# Antibody mutations at the surface of a DNA packaging protein

The target is a DNA packaging protein: MTTYLKITDGLKRSLGYLDEDTSLDEGLQKRMSSALIAAESYVQHAIGTDVKDFYISEENKPLYTLVCNALAASYVQNPVSITSGAVVTVDAVTNAVIGQLRGRYAKELEDQDGQDTESKSSDSEN

The starting binder is an antibody Fv, numbered sequentially along each chain: VH: QVQLVQSGAEVKKPGSSVKVSCKTSGGTFSTRNINWVRQAPGQGPEWMGRVKAKDGTANYAQKFQGRITITADKSTSTAYMELSSLTSEDTAIYYCARRDVFYPGGALGYWGQGTLVTVSS VL: QSVLTQPPSASGTPGQRVTISCSGSSSILEGTSINWYQHLPGTAPKLLMSSDDNRPSGVPARFSGSKSGTSASLAISGLRSEDEADYYCASRENKKVPWVFGGGTKLTVL

A model of the two together, with the target as the first chain:
Amino acid sequence: MTTYLKITDGLKRSLGYLDEDTSLDEGLQKRMSSALIAAESYVQHAIGTDVKDFYISEENKPLYTLVCNALAASYVQNPVSITSGAVVTVDAVTNAVIGQLRGRYAKELEDQDGQDTESKSSDSEN
Amino acid sequence: QVQLVQSGAEVKKPGSSVKVSCKTSGGTFSTRNINWVRQAPGQGPEWMGRVKAKDGTANYAQKFQGRITITADKSTSTAYMELSSLTSEDTAIYYCARRDVFYPGGALGYWGQGTLVTVSS
Amino acid sequence: QSVLTQPPSASGTPGQRVTISCSGSSSILEGTSINWYQHLPGTAPKLLMSSDDNRPSGVPARFSGSKSGTSASLAISGLRSEDEADYYCASRENKKVPWVFGGGTKLTVL
Repeated sequence: MTTYLKITDGLKRSLGYLDEDTSLDEGLQKRMSSALIAAESYVQHAIGTDVKDFYISEENKPLYTLVCNALAASYVQNPVSITSGAVVTVDAVTNAVIGQLRGRYAKELEDQDGQDTESKSSDSEN
Repeated sequence: QVQLVQSGAEVKKPGSSVKVSCKTSGGTFSTRNINWVRQAPGQGPEWMGRVKAKDGTANYAQKFQGRITITADKSTSTAYMELSSLTSEDTAIYYCARRDVFYPGGALGYWGQGTLVTVSS
Repeated sequence: QSVLTQPPSASGTPGQRVTISCSGSSSILEGTSINWYQHLPGTAPKLLMSSDDNRPSGVPARFSGSKSGTSASLAISGLRSEDEADYYCASRENKKVPWVFGGGTKLTVL
């Protein structure tokens, strides 16, 4: 599983810290990083990983970043929700963003199928 | 409930052609891709090609290029696969399939029942 | 080019746990998800696992999937006689889109 985000990509700010804060406890930074990795894993598992650069594209990265930061912030503030292997208290806004990304992902899968090996197969010795 | 219903079994002579139909019921056809996969005795499944029902664009595996044609008819929600210049190596069960995009990864989750094509003299 | 390799056969007795492997190139196993199909003679293939470890609705919980590095696995716990079938792993090439399938594993329940 590929990770695309760092805690400086919005998670620190959503928890009330400046990105340049040099006084952050190392244990807290590790907890934020772990929460972000867990959030990215959850979201990518819920949507899929068969479309290259889907999560970092200009269209999708803002929504992906938003939902991952929201989940990671919840993980930092409510560690018990991580222990089930599933986010039990994912709010309606987070679910709506995941649903929107899943819809875009499904469309991309169908569109991507049209980029097949057709041109190579037409090479005949006619 | 999406179902893919295929035409019946066929017995063909070498050198001839076969055209297998695949009708979609219980779901959307016009925005989906219909894939064709075959399985010969003692072998794993082999992807042959697909057609976009949306615009009729088709893509074929290199092995079959030149003797396969896959089409879609939106008015009847039916896809067709025609394979020409048959040999005994084309004896197989032919399946149509489409993605089940409800689950992550979009695997081929809807399959027709299969059409046995036997090529013998 | 990219080929998914499975053992041609596997066996177990009722109640046992059986694991079927699927190996291939790093471009497939690290770059795409692996799907699993159960194929019973005379029927259409059935999607058994999607996206490495996602179990579709209606598939018994005794089926599980995993992927690590260059290998993927399907595990069947509490083996039953109705599990006797052919099992295929499948994926698509990350850059070329065509579906690729393993050669299949024939599972015999003794």

The site spans target Gln44 to Asp50, a helix carrying Arg102 to Gln112, and the following loop through Thr117. Target Glu110, Asp111, Asp113 and Asp116 make one end acidic, while Ala46, Ala106 and Leu109 offer nonpolar surface. None of these antibodies has been made or assayed, so all structures and outcomes are computed.

Round 1. The mutations are heavy-chain Ala58Leu + Arg99Lys. Ala58 has no stable contact, while Arg99 rests against target Leu109 and Glu110 and forms salt bridges with Glu110 and Asp113. The pair seems to diminish predicted affinity, and no reliable pose emerges. Lysine keeps the charge but may lack arginine's reach and broad hydrogen-bonding group.

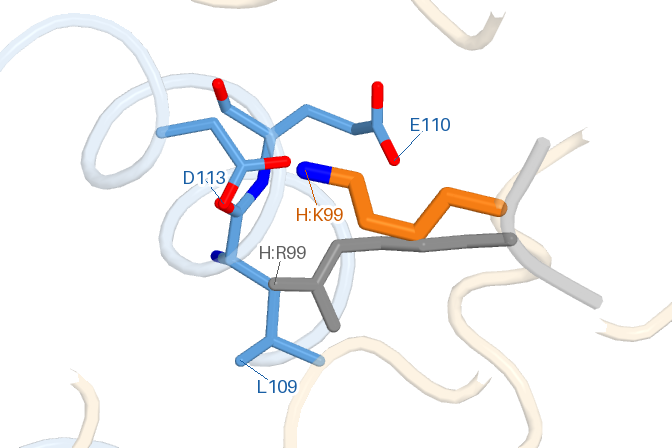
Heavy-chain Arg99Lys beside target Leu109, Glu110 and Asp113, with the old side chain gray, the new orange and the target blue. Here and below, any dashes link polar atoms that lie close in one sampled model; the description keeps to bonds found in a majority of the models.

Round 2. Heavy-chain Pro104Phe + light-chain Val97Ile replaces a proline touching target Ala46 and a valine without lasting contacts. In silico, this should lower affinity. The binding position becomes uncertain; perhaps phenylalanine is too bulky for the proline's place.

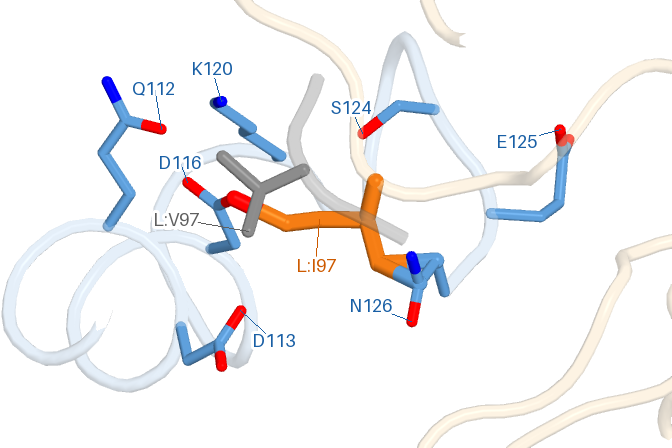
Light-chain Val97Ile, shown with target Gln112, Asp113 and Asp116.

Round 3. Heavy-chain Ala53Val + Pro104Arg changes an alanine with no regular partner and the same proline against target Ala46. Predicted binding is reduced, tentatively. There is no dependable pose to inspect, but the shared position suggests that compact, rigid proline suits this loop.

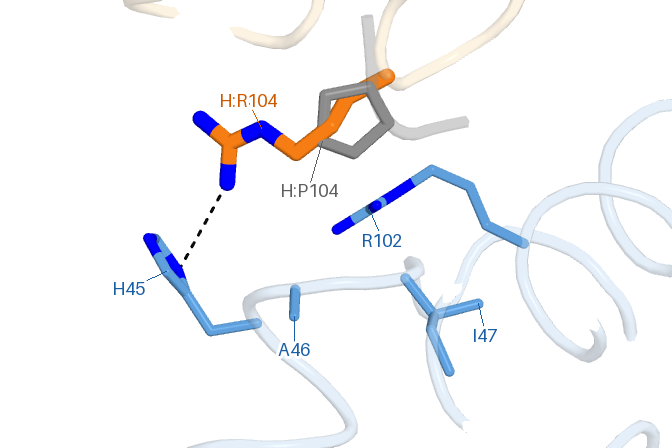
Heavy-chain Pro104Arg with target His45, Ala46, Ile47 and Arg102.

Round 4. In light-chain Lys95Arg + Lys96Arg, the first lysine lacks stable contacts and the second only grazes target Gln115 and Asp116. Introduce both and you get an improvement in modelled binding, making this the best design so far. Light-chain Arg95 lies against target Gln112, Gln115, Asp116 and Thr117, with a backbone hydrogen bond to Gly114. Light-chain Arg96 bonds backbone to backbone with target Gln115 and forms a salt bridge with Asp116. Charge is unchanged, so arginine's flat guanidinium group probably engages this polar loop better.

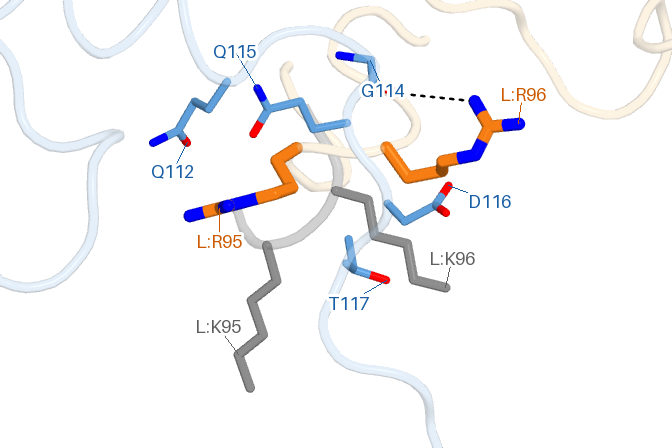
Light-chain Lys95Arg + Lys96Arg with target Gln112 and Gly114 through Thr117.

Round 5. Heavy-chain Arg99His + Val101Ser + Gly105Ser alters one loop. The arginine contacts target Leu109, Glu110 and Asp113, the valine touches Ala106, and the glycine's backbone bonds to that of Ile47. The combination seems to diminish predicted affinity greatly, leaving no trustworthy pose. Shorter, mostly neutral histidine probably cannot maintain the salt bridge, though any of the mutations could contribute.

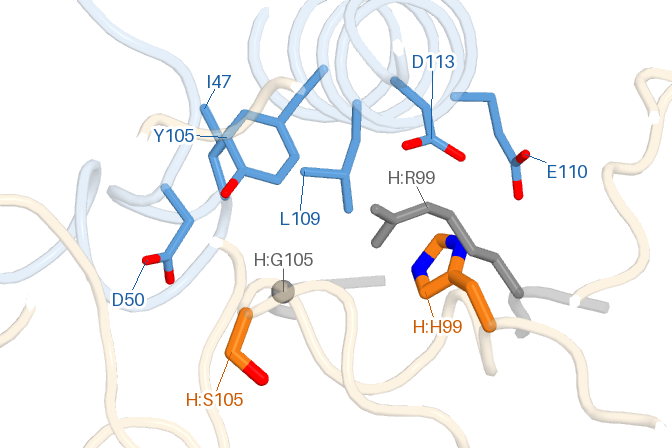
Heavy-chain Arg99His + Gly105Ser with target Ile47, Leu109, Glu110 and Asp113.

Round 6. Heavy-chain Arg99Ser + light-chain Pro98Arg replaces two neighbours of target Asp113: the arginine pairs with its charge and the proline leans on it. In silico, affinity should fall sharply. The complex cannot be placed reliably, and an arginine added nearby apparently does not compensate for the one removed.

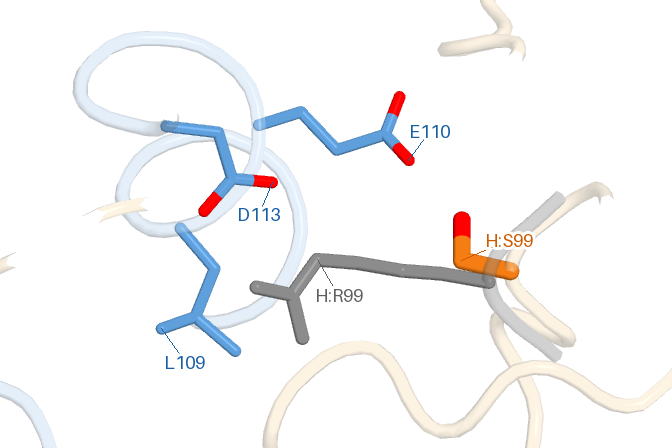
Heavy-chain Arg99Ser with target Leu109, Glu110 and Asp113.

Round 7. Heavy-chain Phe102His + Gly105Ile changes residues whose backbones hydrogen-bond to target Arg102 and Ile47, respectively. Computed binding is much reduced, with no settled pose. Even backbone contacts depend on side chains, and branched isoleucine may prevent the close approach that glycine allows.

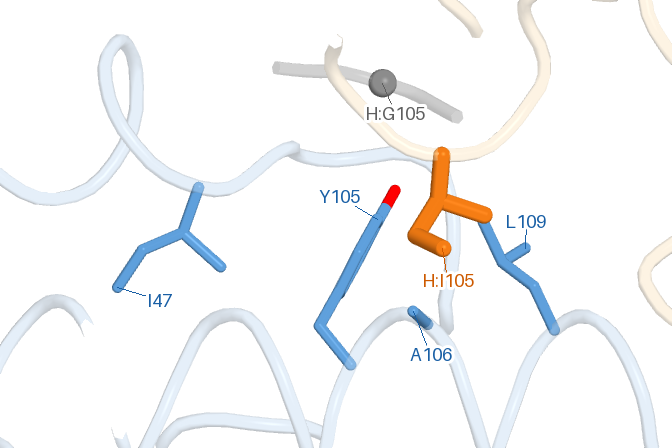
Heavy-chain Gly105Ile with target Ile47, Tyr105, Ala106 and Leu109.

Round 8. Light-chain Ile28Lys + Asp52Tyr replaces two residues without persistent contacts. What you get is an improvement in predicted binding, and both are carried forward. Light-chain Tyr52 now rests on target His45, while light-chain Lys28 finds no partner. Heavy-chain Arg32 and Arg50 gain contacts with target Glu110, although contacts with target Ala106 and Asp50 lapse. Aromatic packing against histidine plausibly helps, but the tyrosine is not tested alone.

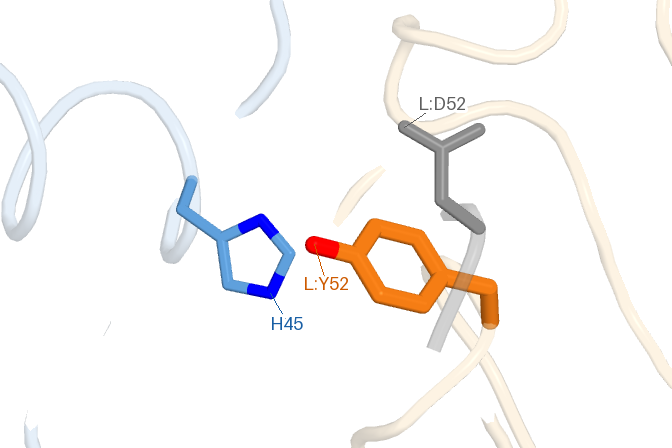
Light-chain Asp52Tyr with target His45.

Round 9. In heavy-chain Pro104Phe + light-chain Thr32Gly, the proline touches target Ala46 and Ile47, while the threonine touches Gly48 and bonds to the Thr49 backbone. The pair seems to diminish modelled affinity severely. Phenylalanine meets target Ala46 and Arg102, glycine holds nothing, and heavy-chain Arg32 and Arg50 release target Glu110. Added bulk and the missing hydroxyl may both unsettle the fit.

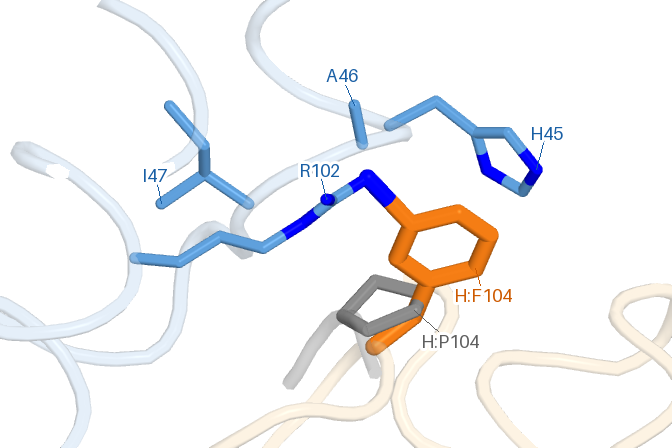
Heavy-chain Pro104Phe with target His45, Ala46, Ile47 and Arg102.

Round 10. Light-chain Asn54Tyr + Trp99Phe changes an asparagine with no stable partner and a tryptophan brushing target Asp113. In silico, this should not appreciably alter affinity, and neither mutation is kept. Tyrosine only skims target Arg102 and phenylalanine makes no lasting contact, suggesting that both positions are peripheral.

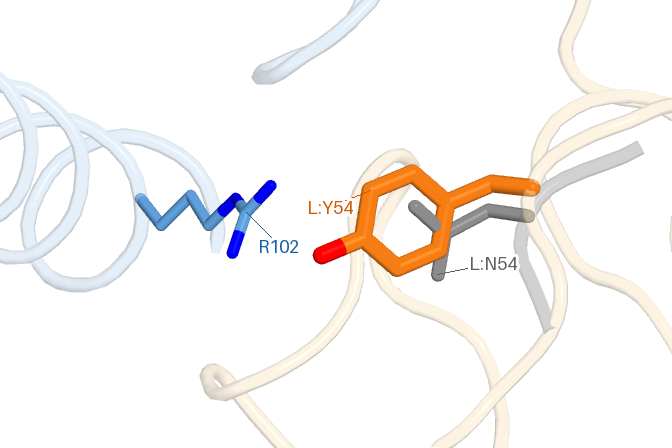
Light-chain Asn54Tyr with target Arg102.

Round 11. The mutations are heavy-chain Ala53Val + light-chain Thr32Ser + light-chain Ser33Asp. The alanine is unengaged, the threonine holds target Gly48 and Thr49, and the serine grazes Asp50. Expected binding is greatly reduced, and no convincing pose appears. The new aspartate may repel target Asp50, and serine lacks threonine's methyl group for packing.

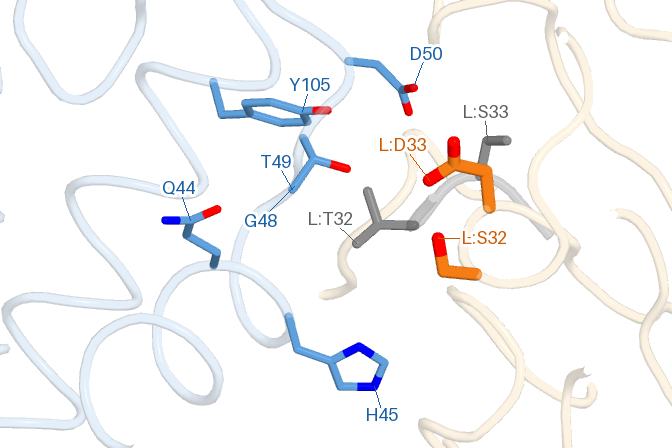
Light-chain Thr32Ser + Ser33Asp with target Gly48, Thr49 and Asp50.

Round 12. Light-chain Arg95Lys + Arg96Lys + Val97Thr restores the original lysines and changes an unengaged valine. Here the first arginine contacts target Gln112, Gly114, Gln115, Thr117 and Glu118, while the second brushes that loop. What you get is a steep decline in predicted binding. Among the mutated residues, only light-chain Lys95 keeps a contact, with target Gln112, which supports the inference that charge alone is insufficient.

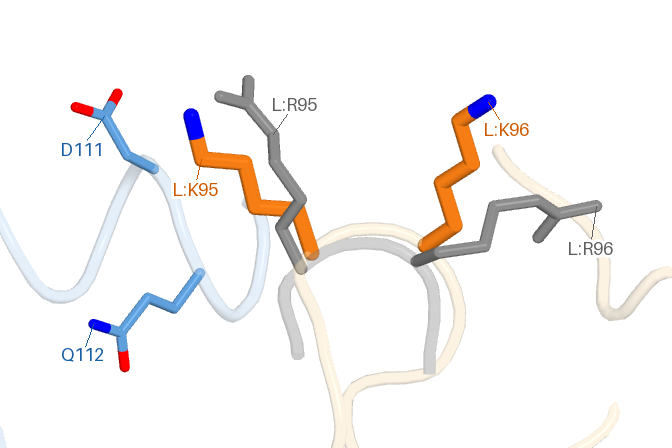
Light-chain Arg95Lys + Arg96Lys with target Asp111 and Gln112.

Round 13. Heavy-chain Lys52Asn + heavy-chain Phe102Ile + light-chain Asp53Glu changes, respectively, a salt-bridge partner of target Asp111 and hydrogen-bond partners of Arg102 and His45. This seems to diminish computed affinity markedly. Isoleucine keeps the backbone bond, but asparagine and glutamate disengage, light-chain Tyr52 leaves target His45, and contacts with target Glu110 thin out. Lost charge and altered reach are plausible causes.

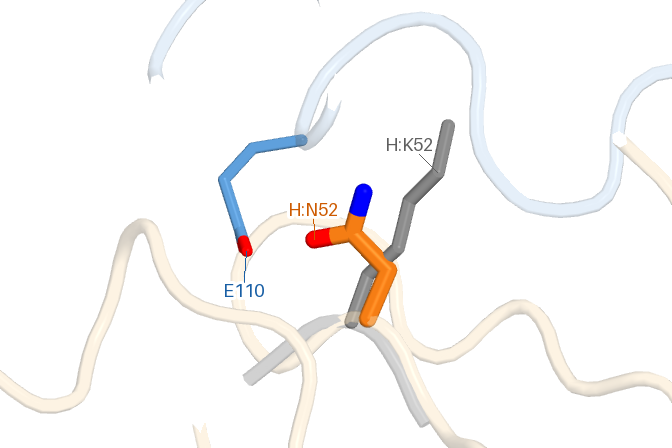
Heavy-chain Lys52Asn with target Glu110.

Round 14. In heavy-chain Val101Pro + heavy-chain Tyr103Ala + light-chain Trp99Phe, the valine sits against target Gly103, while the aromatics graze Arg102 and Asp113, respectively. In silico, this should raise affinity, and it becomes the best design so far. Proline forms a backbone hydrogen bond with target Gly103, and the other replacements still touch only lightly. Heavy-chain Lys52 gains a bond to the target Asp111 backbone, while some contacts with target Glu110 and Asp113 disappear. Proline may hold the loop in a useful shape, though its effect is not isolated.

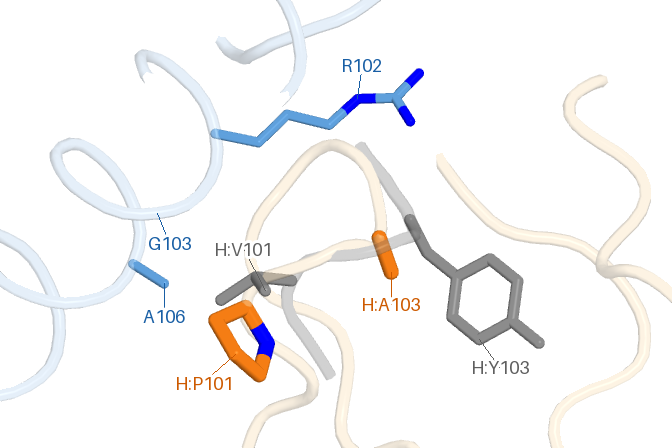
Heavy-chain Val101Pro + Tyr103Ala with target Arg102, Gly103 and Ala106.

Round 15. Heavy-chain Arg99Val + Pro104Phe replaces the arginine contacting target Leu109 and Asp113 and the proline against target Ala46 and Arg102. Predicted binding is strongly reduced, with the pose unresolved. Valine cannot form a salt bridge, and phenylalanine may again crowd the interface.

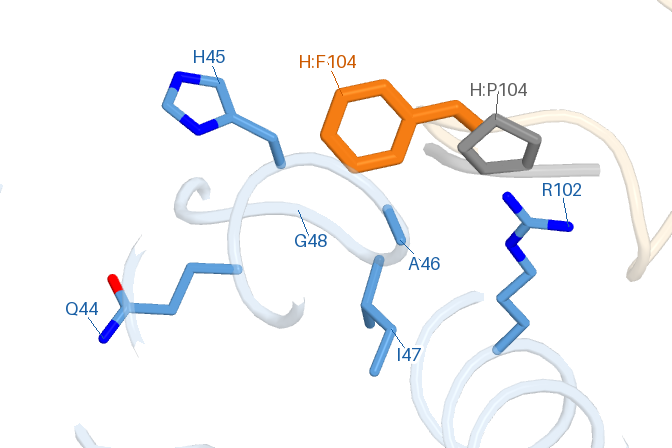
Heavy-chain Pro104Phe with target Gln44 through Gly48 and Arg102.

Round 16. In light-chain Tyr52Thr + Arg95Asn + Arg96Thr, the tyrosine touches target His45, and the arginines hold target Gln112, Gly114, Asp116 and Thr117. Introduce these and you get a large decline in modelled binding. Asparagine retains target Gln112 and Gly114, but the tyrosine's packing and the salt bridge to target Asp116 vanish. The shorter side chains probably lack reach, and contacts gained by light-chain Ser33 and Arg92 come with heavy-chain losses.

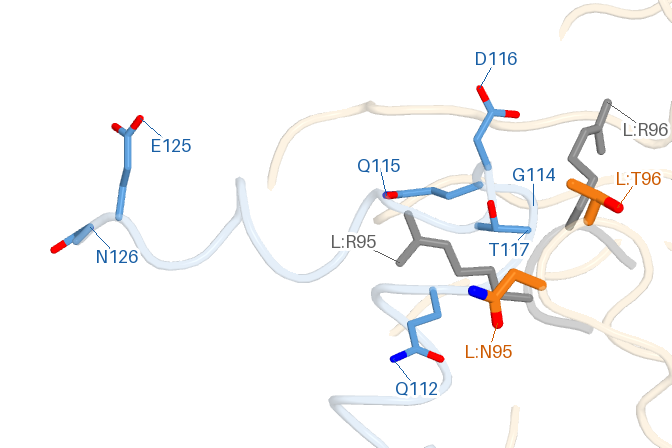
Light-chain Arg95Asn + Arg96Thr with target Gln112 and Gly114 through Thr117.

Round 17. Light-chain Thr32Val + Tyr52Glu + Arg95Leu changes the threonine contacting target His45, Gly48 and Thr49, the tyrosine on His45, and the arginine spanning Gln112 to Thr117. This seems to diminish predicted affinity substantially. The pose shifts, valine and glutamate lose contact, and leucine keeps only target Thr117. Valine resembles threonine in shape, so the missing hydroxyl may matter, alongside the lost ring and guanidinium.

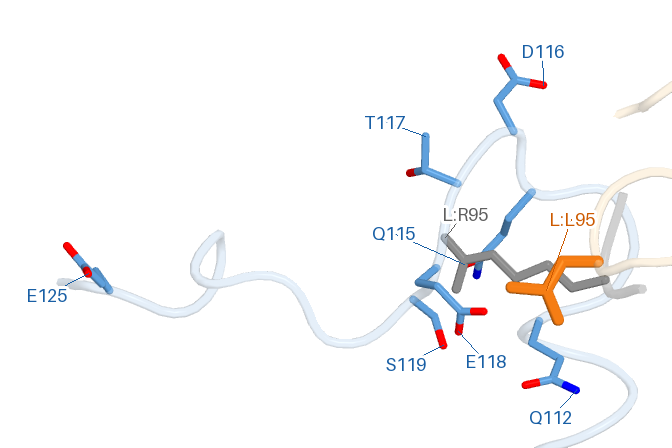
Light-chain Arg95Leu with target Gln112, Gln115, Asp116 and Thr117.

The overall best design combines the mutations of rounds 4, 8 and 14 and is predicted to bind far better than the start: VH: QVQLVQSGAEVKKPGSSVKVSCKTSGGTFSTRNINWVRQAPGQGPEWMGRVKAKDGTANYAQKFQGRITITADKSTSTAYMELSSLTSEDTAIYYCARRDPFAPGGALGYWGQGTLVTVSS VL: QSVLTQPPSASGTPGQRVTISCSGSSSKLEGTSINWYQHLPGTAPKLLMSSYDNRPSGVPARFSGSKSGTSASLAISGLRSEDEADYYCASRENRRVPFVFGGGTKLTVL

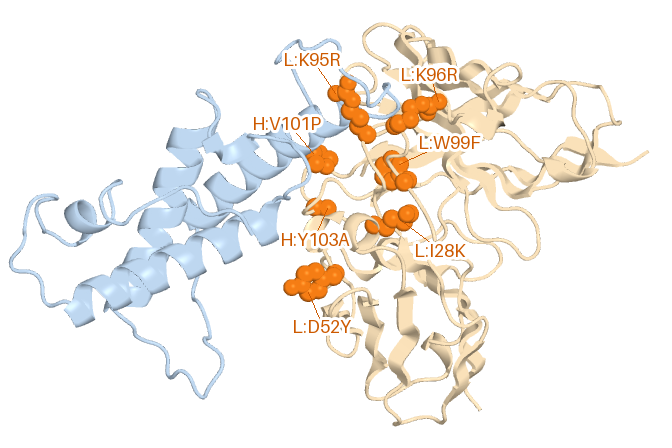
The final complex, with the target pale blue, the binder pale orange and side chains that differ from the start as orange spheres.

The predictions favor positive side chains facing the target's acidic stretch: heavy-chain Arg32 at target Glu110, heavy-chain Lys52 at target Asp111, and heavy-chain Arg50 and Arg99 at target Asp113. Along the adjoining loop, they prefer arginine over lysine at light-chain 95 and 96.

Around target His45 to Thr49, they favor an aromatic ring at light-chain 52 and hydrogen bonds from light-chain Thr32, Ser51 and Asp53. Compact heavy-chain Pro101, Pro104 and Gly105 suit the close approach to target Gly103, Ala46 and Ile47.

They disfavor replacing heavy-chain Arg99, enlarging heavy-chain 104 or 105, shortening light-chain Arg95 and Arg96, and placing an acid beside target Asp50. Because every round combines mutations, each single-position preference remains an inference.